The target is a DOG1 domain-containing protein from Zingiberales.

Target sequence: MRRTGAFGAEVAAVQVILGTWLQLMQSVLDRLVEVPREPVHEAEHRAYVAEAIDHHVSYFFARSILALRDPAVALCPPRLSQLARALLWMGGWQPTAALRLVPTGTLSAEQASSLEAIRAVTRAAVAAVEKEMRMVQNDGLVRLMMAGRAVASAAAVAAAEKAAIGRMVARQWTVAVVADSLRMEVLRRVVAVLSPLQAVDFLAEVVRMEISMHQT

Starting minibinder: MTKEELKNMDFGLLLFELIKLIRKGKKEEAYKVLKEFLELHPEKDKEEVGSIMRAVFGDEIGDEFVDYWQ

Backbone model:
Amino acid sequence: MRRTGAFGAEVAAVQVILGTWLQLMQSVLDRLVEVPREPVHEAEHRAYVAEAIDHHVSYFFARSILALRDPAVALCPPRLSQLARALLWMGGWQPTAALRLVPTGTLSAEQASSLEAIRAVTRAAVAAVEKEMRMVQNDGLVRLMMAGRAVASAAAVAAAEKAAIGRMVARQWTVAVVADSLRMEVLRRVVAVLSPLQAVDFLAEVVRMEISMHQT
Amino acid sequence: MTKEELKNMDFGLLLFELIKLIRKGKKEEAYKVLKEFLELHPEKDKEEVGSIMRAVFGDEIGDEFVDYWQ
């Protein structure tokens, strides 16, 4: 009874969190697109930018906890479009590719230089995450292949395989959390470099991308 | 959050408000908000809500939510 209830509750929690997050993303997208652009509205620009950031922080926080029991919640989210599934990077959008959504036509030389520095750091961090996942998968695969060779019984073989999979899954959770942290870091650092109105335009494109990744 | 707002609030939206409160270290406020929500929504299955709270916040914080409304 409790196992079935707990499994059902986890599925329900994932569906509630994702569905609600997409509602919040659509709502904030509407505000970002519709906000008056004149400098007198800068307080609104900042407020909607902060709202969008806060929704992302809340979503990634919930996703990290849900993924503790099953990293697939973070690495293979439900309700992805076919294209999003083909382009998936560690359970979401690729952080370096998101930097292409910055509105370049209005950047000062200083802003452009700062964004180039962010791009370089982000590219290195993406490579580090990719390297870690390769190492986790390779080590887990080797351990899985070796698990049954040293034991004498079918029960012992099954237990060894379960333990090897369990260790691989736990390490995958760590990579998934780091990937989401990198996504949040990119959003925060880019917004800090941009003016409030530039950040409105940037986050509108990010949110538009995120909504399009989840065909309902 | 007003009683009128809570009475009309969807559970999913409430859950995101609770996430924000927990992240900000406002645990007691989060517990009170959920308790009041459940009082205004007697049709909600408290056992199911408790299981969702454990899934979203982990067993420790989830159990604290459940204990608070007892």

All structures and changes in binding described here come from a computational model judging predicted interfaces, not from measurements.

L13->F/F16->W appears to impair predicted binding relative to the starting design, our first template (the best design so far). In the template's helix 2, L13 rests on target T20 and L24, while F16 nestles among target I17, T20, W21, L24, S58 and Y59. With both enlarged, the model cannot place the binder reliably. Crowding is plausible, but either replacement could be responsible.

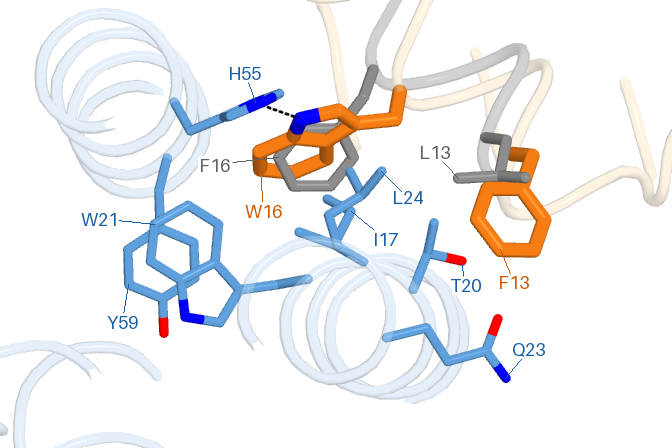
L13->F/F16->W near target I17, T20, W21 and L24, with old side chains in gray, new ones in orange and target residues in blue. Dashes in these pictures mark polar contacts in a single prediction; only those that persist from model to model count as bonds in the text.

It would seem that I19->L/R23->L/I52->V leaves predicted affinity far lower. In the template, I19 lies against target S58 and F61, I52 meets target A13, and R23 forms a salt bridge with target D54 while leaning on V57 and F61. The variant has no dependable docking arrangement. Leucine cannot keep that salt bridge, which is one likely cost, though the other replacements also alter the binder's surface.

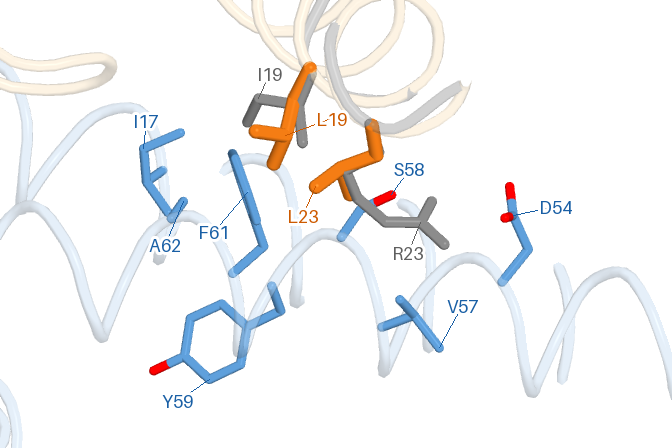
I19->L and R23->L, overlaid on the template's pose, near target D54, V57, S58 and F61.

Carrying R23->K/S51->K/A55->S, the binder is expected to attach much less firmly. Lysine keeps the charge of R23 but lacks its flat, hydrogen-bonding guanidinium group. In helix 4, S51 only grazes target A9, and A55 sits against target E10, so these replacements add bulk and polarity close to the target. No trustworthy pose emerges to show which matters most.

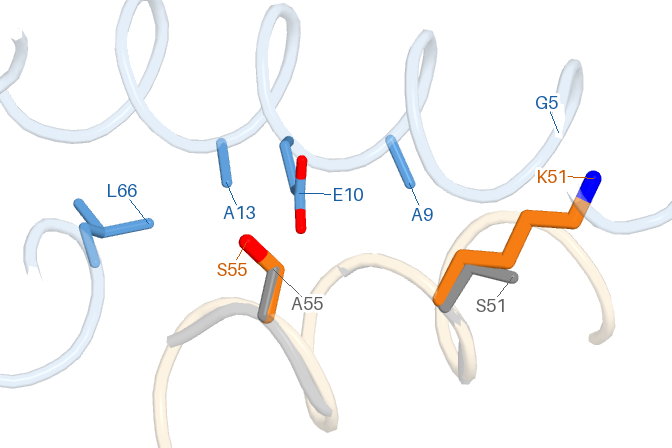
S51->K and A55->S, overlaid on the template's pose, near target A9, E10 and A13.

A55->D appears to weaken modelled binding. The aspartate trades alanine's contact with target E10 for one with A13, and forms a salt bridge with target R69. Perhaps that bridge does not repay the cost of stripping water from a carboxylate near the acidic E10. The starting design remains the template.

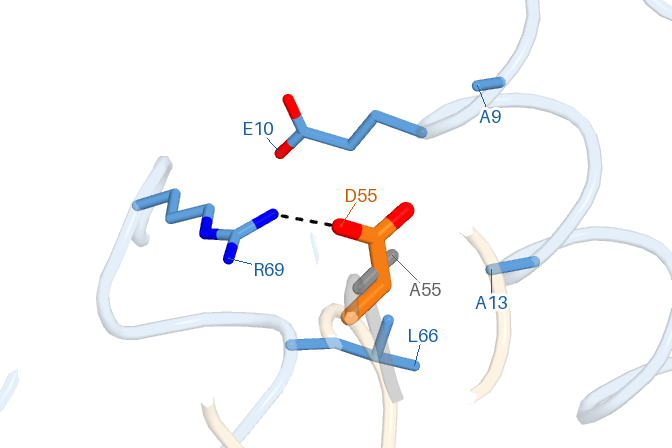
A55->D among target A9, E10, A13, L66 and R69.

It would seem that K20->G/F57->E leaves computed affinity much lower. Binder K20 pairs with target D54 in the template, and glycine both removes that charge and tends to destabilize helices. Binder F57 hardly reaches target I65, but a glutamate there might disturb the binder's own packing. These are inferences, since the variant's placement is uncertain.

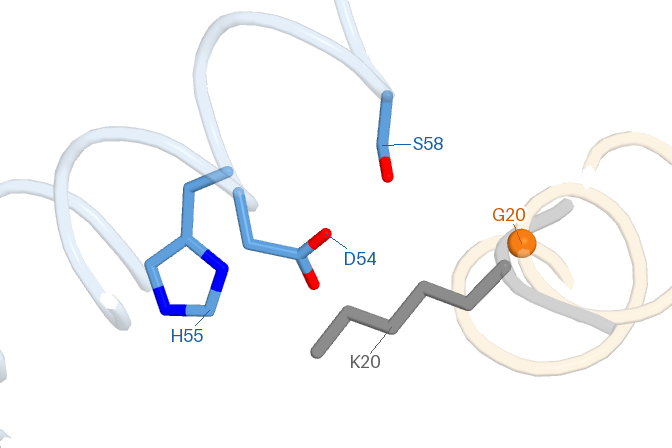
K20->G, superimposed on the template's pose, near target D54, H55 and S58.

Carrying K24->R, the binder is predicted to attach more firmly, and this variant becomes the template. K24, in helix 2, has no lasting contact with the target, whereas R24 forms a salt bridge with target D54, already the partner of binder K20 and R23. The charge is unchanged, so arginine's reach and hydrogen-bonding geometry probably account for the gain.

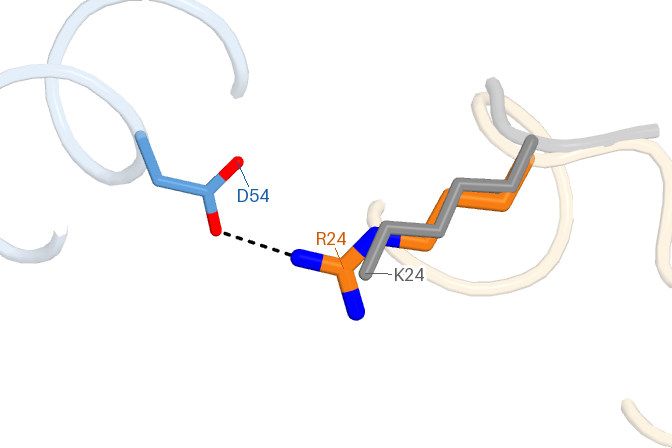
K24->R beside target D54.

A55->E appears to impair predicted binding severely. Where alanine meets only target E10, glutamate lies against A9, E10, A13 and R69, and makes a salt bridge with R69. The extra contacts do not explain the loss. As with aspartate, bringing an acid near target E10 may carry a cost.

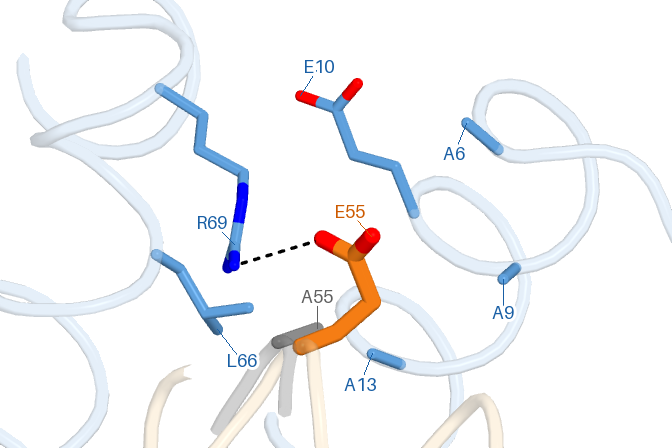
A55->E among target A9, E10, A13 and R69.

It would seem that L13->K/L18->N/A55->E leaves predicted affinity higher, so all three replacements join R24 in the template. K13 gives up leucine's packing on target T20 and L24 and merely brushes T20 and Q23. Position 18, also in helix 2, makes no steady contact before or after, while binder I52 gains a contact with target A12. E55 has the same partners as when it fared so poorly alone, so the contacts do not account for the reversal. Whatever E55 costs seems to be relieved or outweighed in this combination, and no single replacement can take the credit.

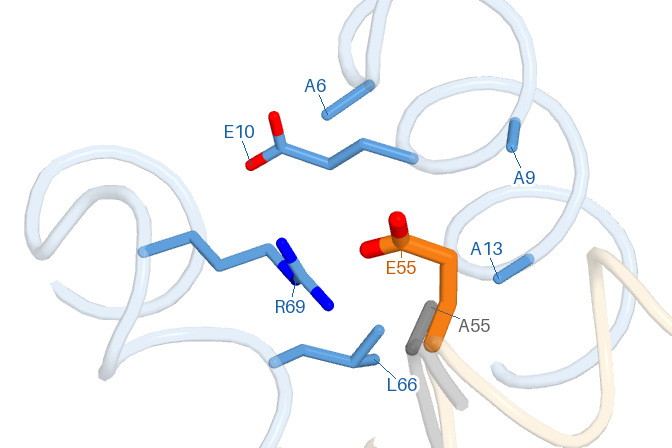
A55->E, from the triple replacement, near target A9, E10, A13 and R69.

With F16->M/R23->N, the binder is expected to hold on far less firmly. The template's F16 sits among target I17, T20, W21, L24 and S58, and its R23 now hydrogen-bonds to S58 as well as engaging D54, V57 and F61. The model finds no convincing pose for the variant. Methionine lacks the rigid ring and asparagine is short and neutral, so both sites may suffer.

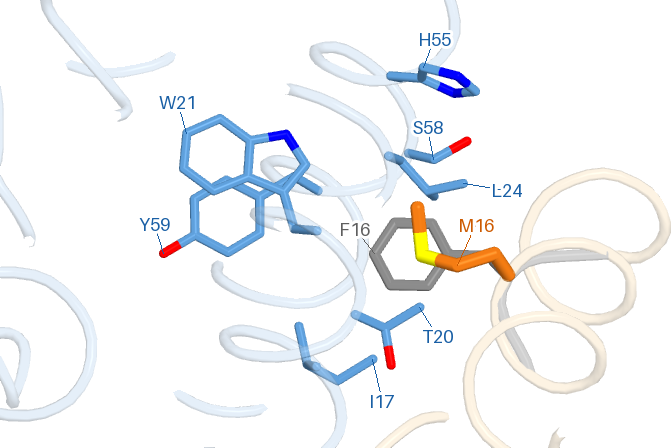
F16->M, overlaid on the template's pose, near target I17, T20, W21, L24 and S58.

K44->E appears to have essentially no effect on modelled binding, and the template keeps K44. This loop lysine has no regular partner on the target. Glutamate forms a salt bridge with target R3, and binder E48 also settles against R3. An ion pair between two loops may gain little once lost flexibility and hydration are paid for.

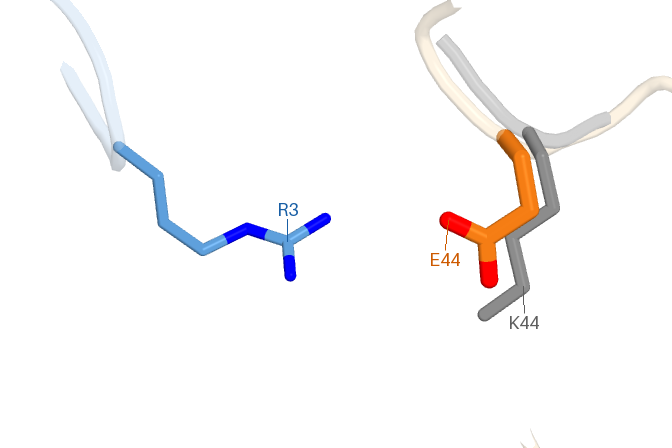
K44->E beside target R3.

It would seem that F16->W/I22->L leaves computed affinity far lower. W16 keeps phenylalanine's partners, adds target Y59 and hydrogen-bonds to the backbone of target I17, while either side chain at binder position 22 only skims target F61. However, the whole binder shifts. Its F11, I19 and E48 pick up target F7, A62 and G5 respectively, but K20 loses its bridge to target D54, and I52 leaves target A12 and A13. The larger ring may be levering the binder out of position, although it is never tried alone.

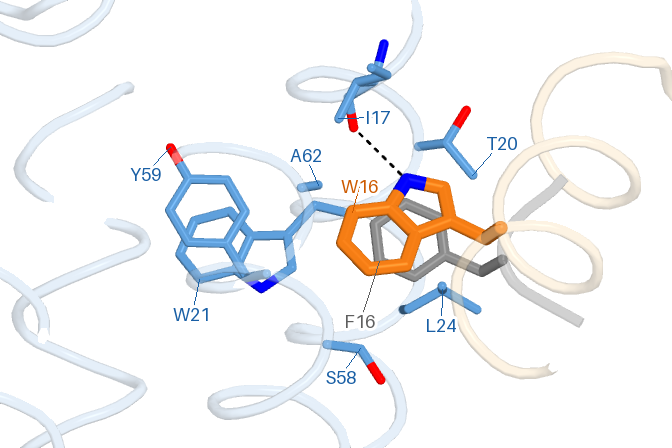
F16->W among target I17, T20, W21, L24, S58 and Y59.

Carrying R23->Y/E48->A/I52->L, the binder is predicted to attach much more weakly. Tyrosine cannot reproduce the salt bridge from R23 to target D54, and leucine changes the shape that I52 presents to target A12 and A13. Binder E48 has no stable target contact in this template. Without a reliable pose, the lost arginine is only a suspect.

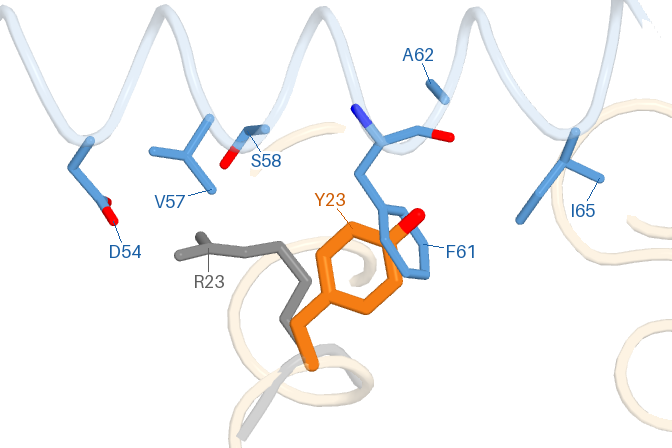
R23->Y, superimposed on the template's pose, near target D54, V57, S58 and F61.

K26->R/K44->E appears to improve predicted binding, and both replacements enter the template. E44 again supplies the bridge to target R3 that lysine lacked. This time binder E48, besides resting on R3, hydrogen-bonds to the backbone of target R3 and T4. Since K44->E alone is neutral, K26->R seems to make the difference here. Yet neither lysine nor arginine at this loop position holds a target contact, so its effect is presumably indirect.

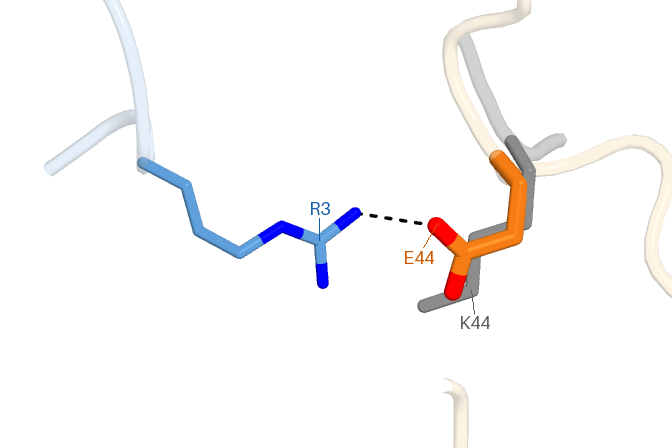
K44->E, from the double replacement, beside target R3.

It would seem that I19->Q leaves predicted affinity far lower. Isoleucine in helix 2 fits against target S58 and F61, and with glutamine the binder can no longer be placed with confidence. As a single replacement, this is direct evidence that position 19 matters. A flexible, polar amide is probably a poor substitute for a branched hydrocarbon beside an aromatic ring.

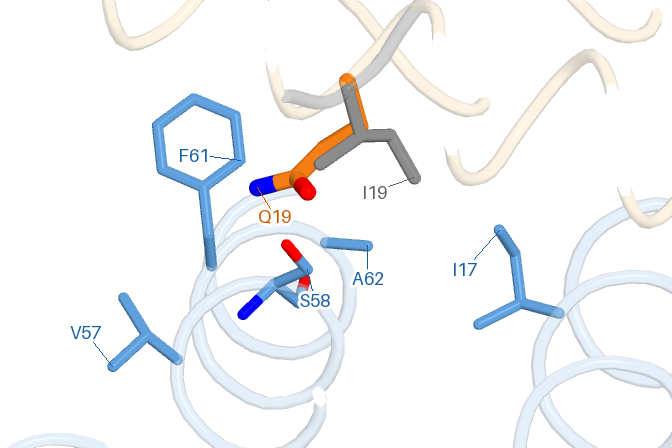
I19->Q, overlaid on the template's pose, near target I17, S58 and F61.

With R23->F/E48->K, the binder is expected to attach far less firmly. Phenylalanine might still cover target V57 and F61, but it cannot make arginine's polar bonds to D54 and S58. The template's E48 has a salt bridge to target R3 and hydrogen bonds to R3 and T4, and lysine would put a like charge beside R3. Both losses are plausible, but the pose is too uncertain to separate them. The template stands.

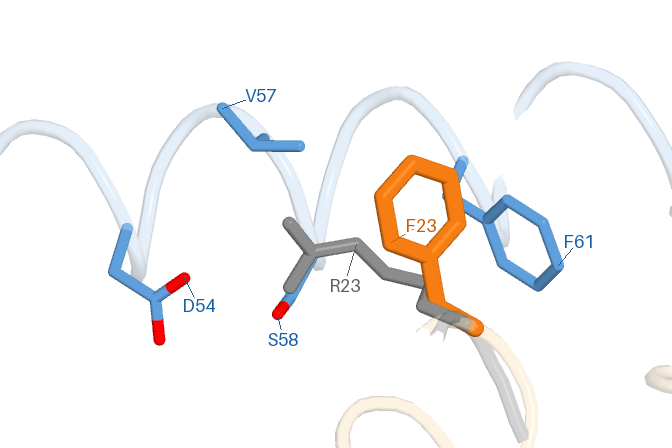
R23->F, superimposed on the template's pose, near target D54, V57, S58 and F61.

The best design overall carries L13->K/L18->N/K24->R/K26->R/K44->E/A55->E. Its interface is confidently modelled, and it is predicted to bind far better than the starting design.

Final sequence: MTKEELKNMDFGKLLFENIKLIRRGRKEEAYKVLKEFLELHPEEDKEEVGSIMREVFGDEIGDEFVDYWQ

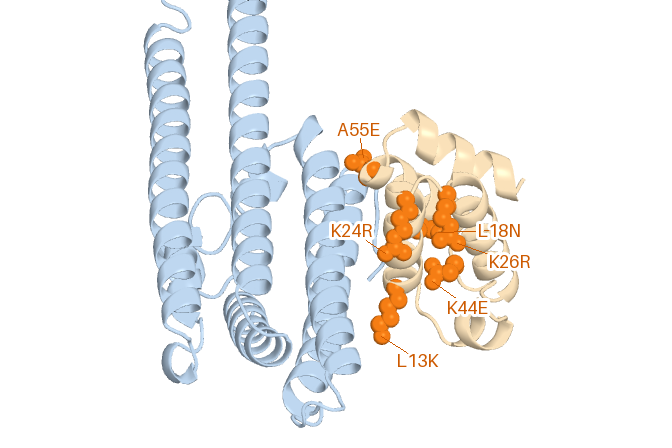
The final complex, with the target in pale blue, the binder in pale orange and side chains that differ from the start as orange spheres.

Against this target, the predictions favor a hydrophobic center: binder F16 among target I17, T20, W21, L24 and S58, and a branched, nonpolar I19 against target S58 and F61. Around these, binder L15 and V56 cover target I17, I52 covers A12 and A13, and F11 meets R3 and V16. They also favor complementary charges nearby. Binder K20, R23 and R24 converge on target D54, with arginine preferred over lysine at 24, while binder E44 and E48 engage target R3, and binder E55 and D59 pair with target R69.

The predictions argue against glutamine at binder position 19, and against an acid at 55 introduced on its own, even though it forms a salt bridge. Replacing F16, K20, R23 or I52 also looks risky, though that evidence comes entirely from variants with several replacements.